# Nanobody substitutions at the surface of a fruit bat S100 protein

The target was an S100 protein from Pteropodinae, a subfamily of fruit bats, and the sequence used may represent just one domain. S100 proteins are small, helical calcium-binding proteins.

Target sequence: MSELEKAVVALIGVFHQYSGREGDKHKLKKSELKELLSNELPHFLEEIREQEAVDKVMEALDLDGDGECDFREFMAFVAMVTTACHEFFEQE

The binder was a nanobody (VHH) of 118 residues.

Starting sequence: QVQLQESGGGLVQPGGSLRLSCIASGRISFILAMGWFRQVPGKERTFVSGIWWFADTTYYVNSVKGRFTISRDRAKNTVYLQMNSLKPEDTAVYYCAALALIGLRKYWGQGTQVTVSS

Predicted structure:
């Protein structure tokens, strides 16, 4: 598998690993998102020790205001972060 | 809020060296990247060098490759720019910058003057 194919599979797999734990298997609750961020993005969020940090990330991800994060919202977050980092390093 | 404080600028002869430092303070838990930009009067700030906060990958504008080295010390919340083989065209105000995850906002220091002249 190519590096890009591995990345696609990993994004889908990580989301479902956490979203499938309770009730709606297609959405992340706040508790599931906290676990995802703590385990899978530890260097982005070194020590998620305060609920305020999780609340701010959920607020940024919850584009439709339903209090949960679906896969499209998760991918939008990944895209926004990736794009911002790319632009920070991209200058002529 | 993230606050950035630069130091290490000054006057140096062509071919000389300087080391810039930038200390980050405040709500720094969400920094993704840090870097250096520079500005000549009347022009926009331009990218010089950047580094991921959580990885060793570095980036440089072509005009400084091989002469400048960016590094960071996460324990001290500090990013450095070692500037060797300085040229008159490197003369500028150098700004430290940090990209924060929350709001995807760029934070700036106050800048430090670097002057390269004989």
């Amino acid at each position: 598998m190519s590096e890009l194919e591995k990345a696609v599979v990993a994004l889908i797999g990580v989301f479902h690993q956490y979203s499938g734990r309770e009730g709606d298997k297609h959405k992340l609750k706040k508790s599931e998102l906290k676990e995802l961020l703590s385990n899978e993005l530890p260097h982005f969020l070194e020590e998620i020790r305060e609920q305020e940090a999780v609340d701010k990330v959920m607020e940024a991800l919850d584009l439709d205001g339903d209090g949960e994060c679906d896969f499209r919202e998760f991918m939008a977050f990944v895209a926004m972060v990736t794009t911002a980092c790319h632009e920070f390093f991209e200058q002529e | 809020q993230v606050q950035l404080q630069e130091s290490g600028g000054g006057l140096v002869q062509p071919g000389g060296s300087l080391r810039l430092s930038c200390i980050a303070s405040g709500r720094i838990s969400f920094i993704l990247a840090m870097g250096w930009f520079r500005q000549v009067p009347g022009k926009e700030r331009t990218f010089v060098s950047g580094i991921w906060w959580f990885a060793d990958t570095t980036y440089y504008v072509n005009s400084v490759k091989g002469r400048f080295t960016i590094s960071r010390d996460r324990a001290k919340n500090t990013v450095y720019l070692q500037m060797n083989s300085l040229k008159p065209e490197d003369t500028a105000v150098y700004y430290c910058a940090a990209l924060a995850l929350i709001g995807l906002r760029k934070y700036w220091g106050q800048g430090t003057q670097v002057t390269v002249s004989s």

Both chains are numbered sequentially, without an antibody numbering scheme. The site on the target comprised the loop from H43 to E46, the helical stretch from I48 to K56, and the largely hydrophobic C-terminal region from F77 onward. All structures and changes in binding described here were computed, and none was measured.

## CDR1, CDR2 and the target's H43–E46 loop

The first mutant combined S29T in CDR1 with G50P in CDR2. S29 had grazed the target's F44 and E46, and G50 the target's F89. Predicted affinity decreased relative to the starting design, which was kept. No reliable complex emerged. Proline may have distorted its strand, but the effects of the two substitutions could not be separated.

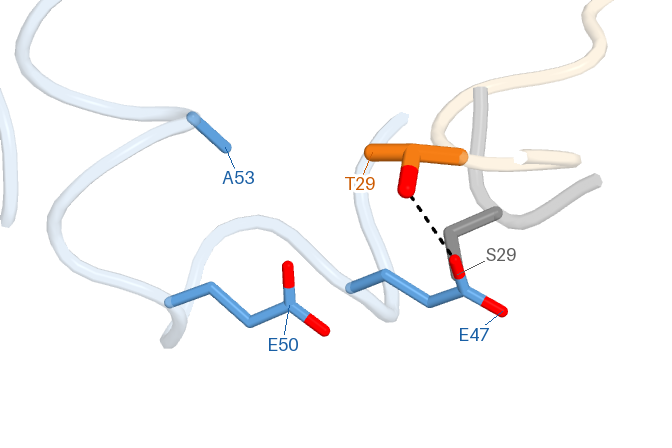
S29T near the target's E47, E50 and A53, with the old side chain gray, the new one orange and target residues blue, as in all close-ups. Throughout, dashed lines are the polar contacts of just the one model drawn; the text counts only contacts that most of the models share.

W52F and F54R changed two aromatic residues in CDR2. W52 had rested on the target's C85 and F89, and F54 on its H43 and F44. The pair was predicted to strengthen binding, and this became the best design so far. F52 kept tryptophan's partners and added the target's F44. R54 lay along the target's H43, L45 and E46, with a backbone hydrogen bond to H43, a hydrogen bond to the F44 backbone and a salt bridge to E46. The binder's F47 lost contact with the target's Q91. Arginine plausibly suited a loop offering exposed backbone and an acidic side chain, although neither substitution was tested alone.

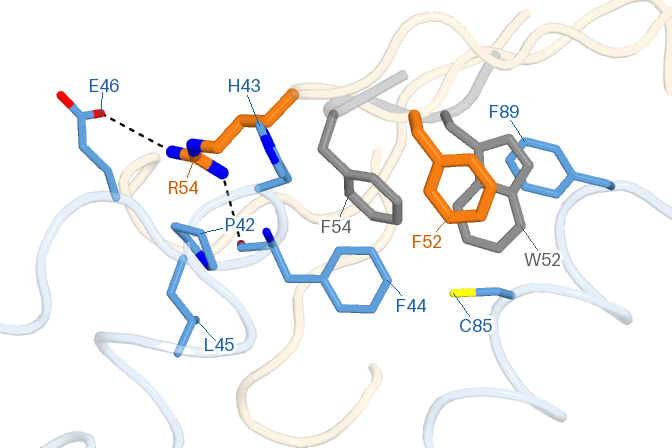
F54R and W52F with the target's P42 to E46, C85 and F89.

## CDR3 and the target's helices

I102L altered a CDR3 residue that only brushed the target's V57. Predicted affinity was essentially unchanged, and the substitution was not kept. L102 leaned on the target's K56, and the binder's F47 regained the target's Q91, with no evident benefit. The position seemed to tolerate either isomer.

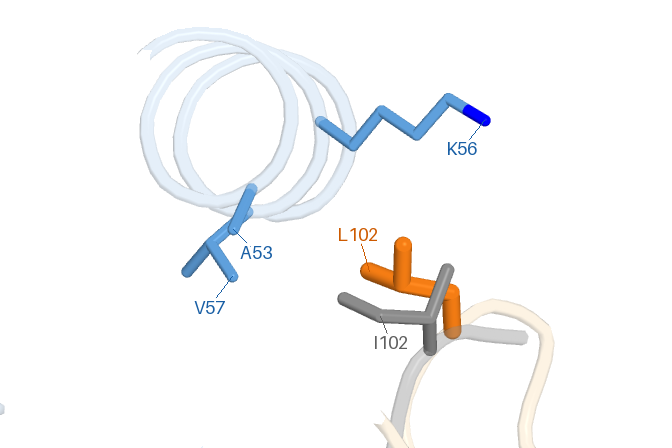
I102L beside the target's A53, K56 and V57.

L99M, also in CDR3, replaced a leucine seated against the target's A84, C85 and F88. Predicted affinity fell sharply, so leucine stayed. The mutant could not be placed on the target with confidence. Methionine is hydrophobic too, but longer, unbranched and more flexible, which suggested that this spot depended on leucine's shape.

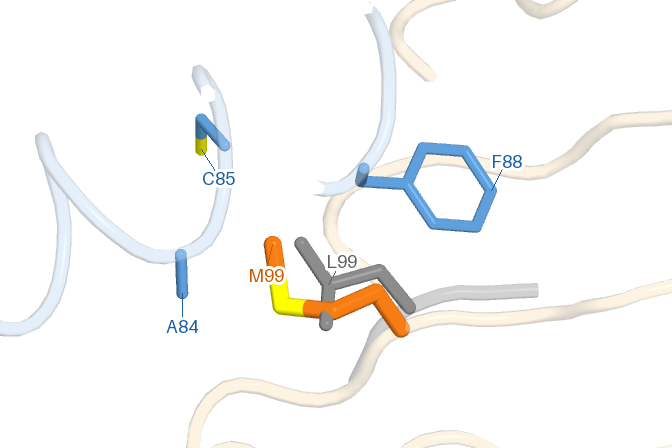
L99M against the target's A84, C85 and F88.

## The CDR faces around target H43, F88 and F89

M34V in CDR1 came together with A55L in CDR2. M34 had made marginal contact with the target's F88, while A55 had no consistent partner. Predicted affinity increased, and both substitutions were carried forward. V34 only skimmed the target's F88 and F89, whereas L55 now lay against its H43. Leucine's longer reach was a reasonable explanation, but valine may also have contributed.

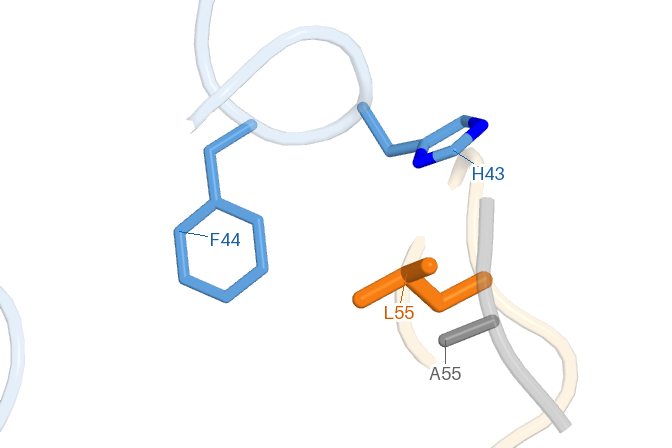
A55L next to the target's H43 and F44.

Another mutant paired G50V with L99F, changing the glycine at the edge of the target's F89 and the leucine on its A84, C85 and F88. This was predicted to weaken binding greatly, and both were discarded. There was no dependable binding pose to inspect. Added bulk at either position could have crowded the target's C-terminal helix.

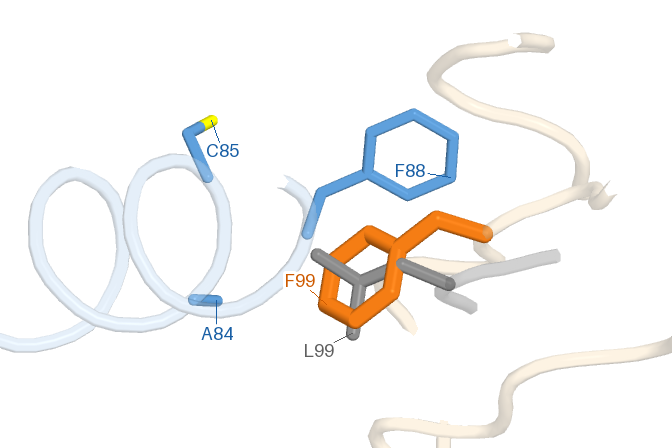
L99F with the target's A84, C85 and F88.

F52L exchanged the CDR2 ring that spanned the target's F44, C85 and F89 for an aliphatic side chain. A large decrease in predicted affinity followed, and phenylalanine was retained. The modelled pose was uncertain. Leucine probably lacked the reach and flat face needed to sit between the target's aromatic residues.

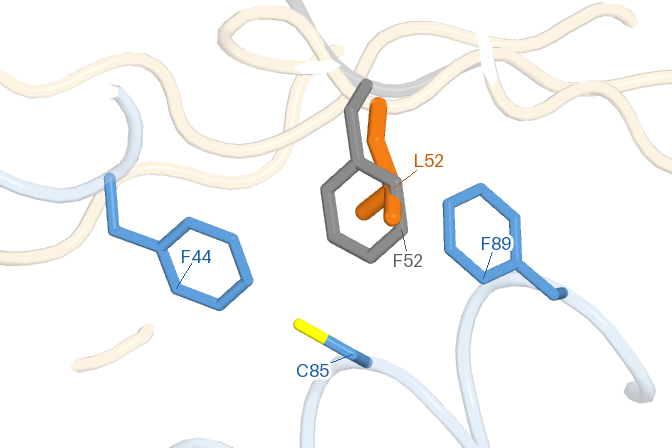
F52L, laid onto the earlier design's pose, with the target's F44, C85 and F89.

The neighbouring substitution I51N affected a residue that hardly met the target's F89. It made no appreciable difference to predicted binding and was left out. N51 made the same faint contact, so this side chain appeared to contribute little to the interface.

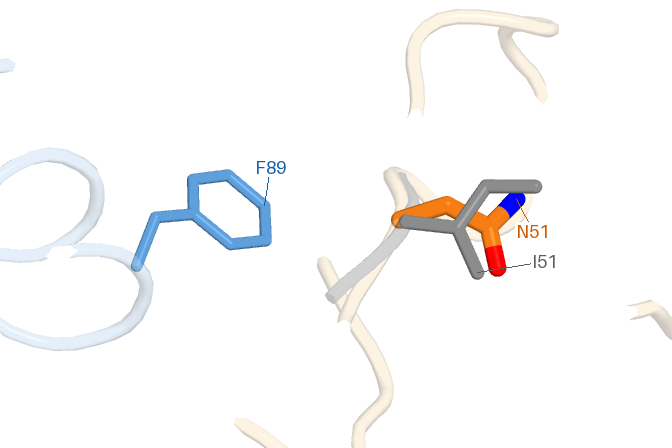
I51N near the target's F89.

## The CDR3 tip and the adjoining binder surface

Y59Q in CDR2 was combined with L101V in CDR3. In the best design so far, Y59 lay on the target's F89 and L101 on its L45. The mutant was predicted to bind more weakly and was dropped. Both new residues kept the same partners. Losing an aromatic face at 59 or shortening the side chain at 101 could each have loosened the packing.

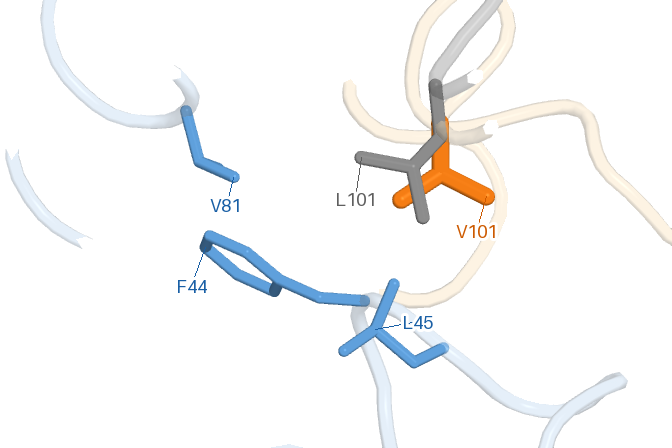
L101V with the target's F44, L45 and V81.

L101F put an aromatic ring in place of the same leucine on the target's L45. Predicted affinity rose, making this the best design so far. F101 reached the target's F44, L45, F77 and V81, and the binder's I102 gained contact with the target's A53. The larger ring apparently filled a hydrophobic pocket between loop and helix that leucine had only partly occupied.

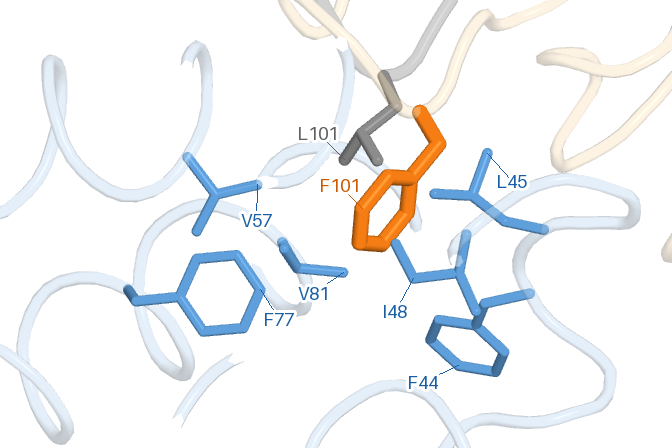
L101F among the target's F44, L45, I48, V57, F77 and V81.

G50I changed only the CDR2 glycine bordering the target's F89. Binding was predicted to be much weaker, and glycine stayed. As with proline and valine here, no convincing complex was obtained. This single substitution suggested that there was little room for a side chain, and that position 50 could have contributed to both earlier losses.

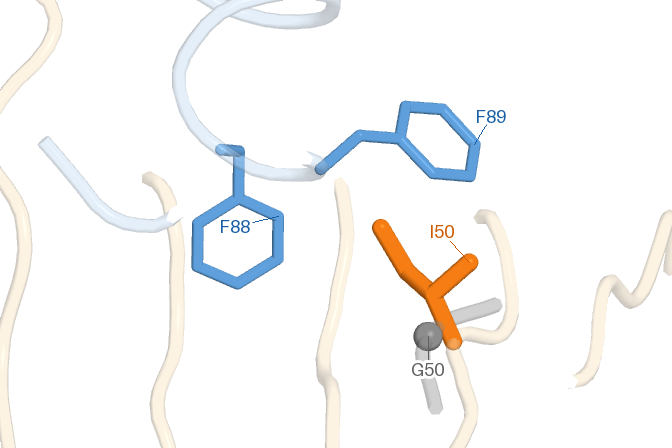
G50I beside the target's F88 and F89.

F52W and I102L were then tried together. At this stage the binder's F52 contacted the target's C85 and F89, and I102 its A53 and K56. Predicted affinity decreased, so neither was adopted. W52 added the target's F44, but L102 kept only K56. The binder's L32 lost the target's C85, and F101 traded the target's F44 for V57. Since I102L alone had been neutral, the bulky tryptophan may have displaced its neighbours, although that earlier test had used a design without F101.

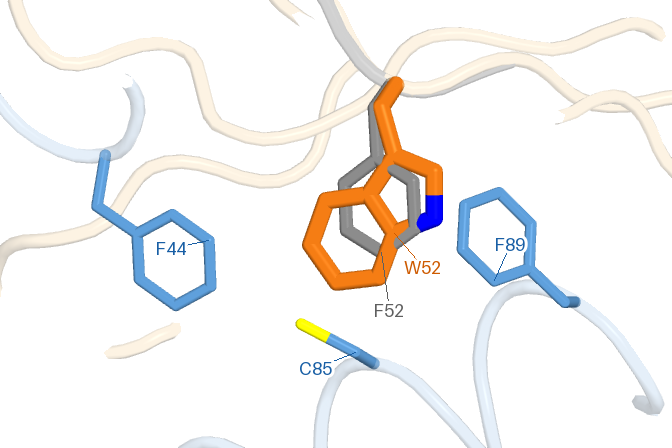
F52W with the target's F44, C85 and F89.

F101Y added a hydroxyl to the ring enclosed by the target's F44, L45, F77 and V81. The substitution was predicted to weaken binding and was set aside. Of those partners, Y101 retained only L45. The binder's I102 lost the target's A53, while L55 picked up the target's F44. Burying a hydroxyl without a hydrogen-bond partner is costly, which probably kept the ring from settling into the pocket.

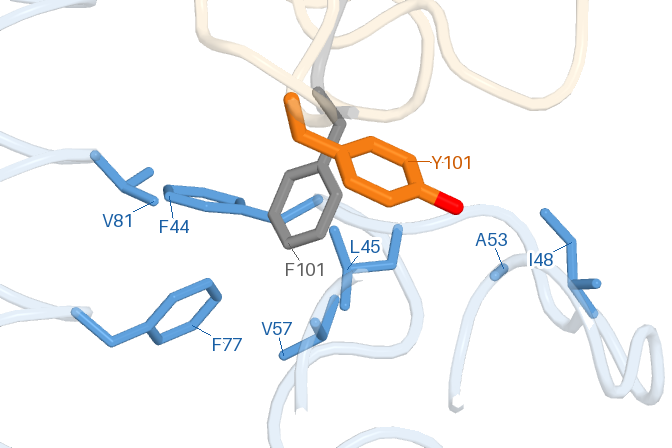
F101Y with the target's F44, L45, I48, A53, V57, F77 and V81.

## CDR1 and the target surface from F44 to F89

G35V introduced a side chain where CDR1 had scarcely touched the target's F88. Predicted affinity dropped steeply, and the best design so far was unchanged. V35 pressed on the target's F88 and F89, and the binder's R54 gained the target's L45, but framework residue F37 lost F88. Valine seemed to take up space that the target's ring needed, so its new contacts came at the expense of the existing fit.

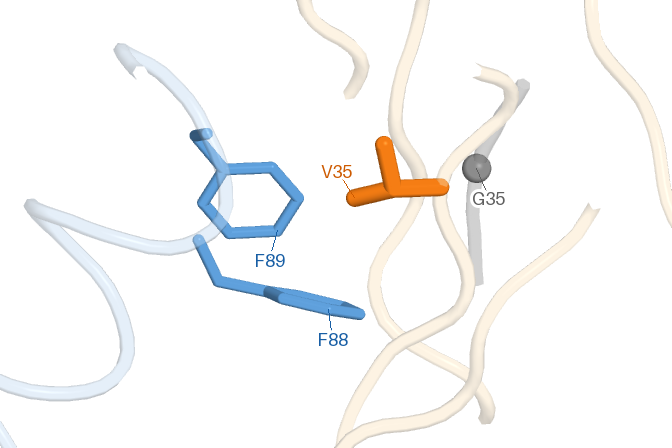
G35V against the target's F88 and F89.

S29D replaced a serine that by now formed a backbone-to-backbone hydrogen bond with the target's E46, and both touched and hydrogen-bonded to its E47. Predicted affinity stayed about level, and serine was kept. D29 lay against the target's E46 without those bonds and came close to the like-charged E50. The contacts did not explain why this cost so little, though solvent exposure may have softened the effect.

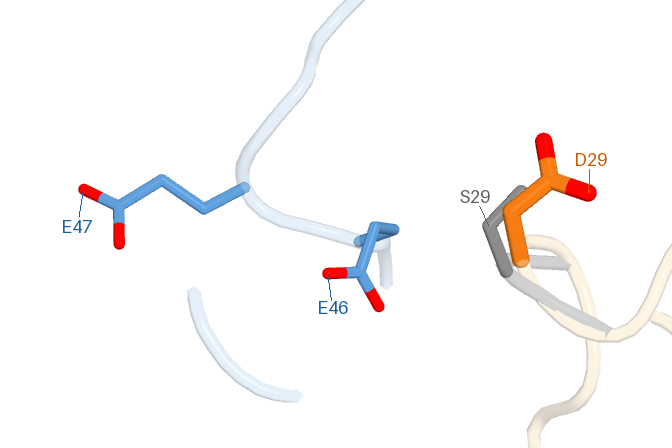
S29D near the target's E46 and E47.

F30N swapped a CDR1 phenylalanine resting on the target's L45 for a small polar residue. It was predicted to strengthen binding and became the best design so far. N30 had no persistent target contact, so its own interactions could not account for the gain. Removing the ring may have let neighbours settle, as the binder's I102 now touched the target's L45, E52, A53 and K56.

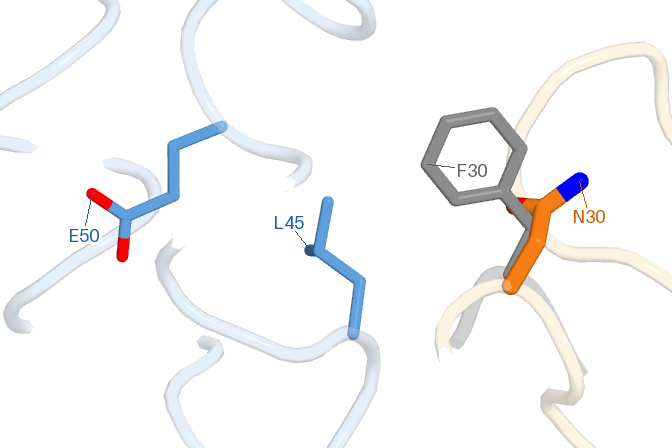
F30N with the target's L45 and E50.

F101L restored the original leucine in the pocket formed by the target's F44, L45, F77 and V81. Predicted affinity went down, and phenylalanine remained. L101 held the other partners but no longer reached F77, consistent with the ring filling the pocket more completely.

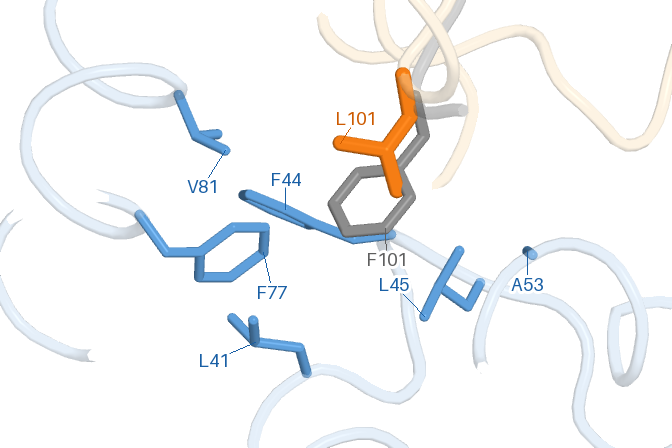
F101L among the target's L41, F44, L45, A53, F77 and V81.

## The complete interface

The best design overall carried F30N, M34V, W52F, F54R, A55L and L101F. Its predicted affinity was far higher than that of the starting design, and its interface was modelled with confidence.

Final sequence: QVQLQESGGGLVQPGGSLRLSCIASGRISNILAVGWFRQVPGKERTFVSGIFWRLDTTYYVNSVKGRFTISRDRAKNTVYLQMNSLKPEDTAVYYCAALAFIGLRKYWGQGTQVTVSS

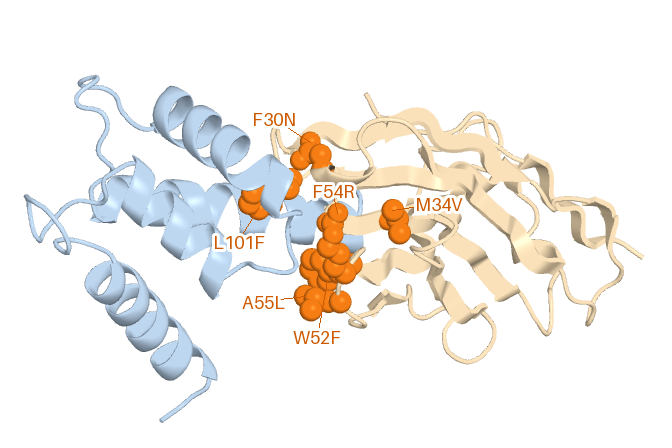
The whole final complex, with the target pale blue, the binder pale orange and side chains that differ from the start shown as orange spheres.

## What the target wants from a binder

The predictions favored closely fitted hydrophobic side chains at the centre: leucine at binder position 99 on the target's A84, C85 and F88, phenylalanine at 52 between its F44, C85 and F89, and phenylalanine at 101 in its F44, L45, F77 and V81 pocket. The binder's A33, F37, F47, Y59, A97 and K106 surrounded the target's F88 and F89, with L32 and L104 extending the nonpolar surface, though none was varied alone.

At the rim, the favored design placed R54 by the target's E46 and L55 on its H43, each introduced as part of a pair. The binder's R27 kept its salt bridge to the target's E52. Asparagine was preferred to phenylalanine at binder position 30, while positions 29, 51 and 102 each tolerated a substitution.

The predictions argued against bulk at the binder's G35 and G50, methionine at 99, leucine at 52, and tyrosine or leucine at 101. Phenylalanine at 99, tryptophan at 52 and valine at 101 were also disfavored, though only in combinations. Added contacts did not guarantee higher predicted affinity, particularly when neighbouring residues lost theirs.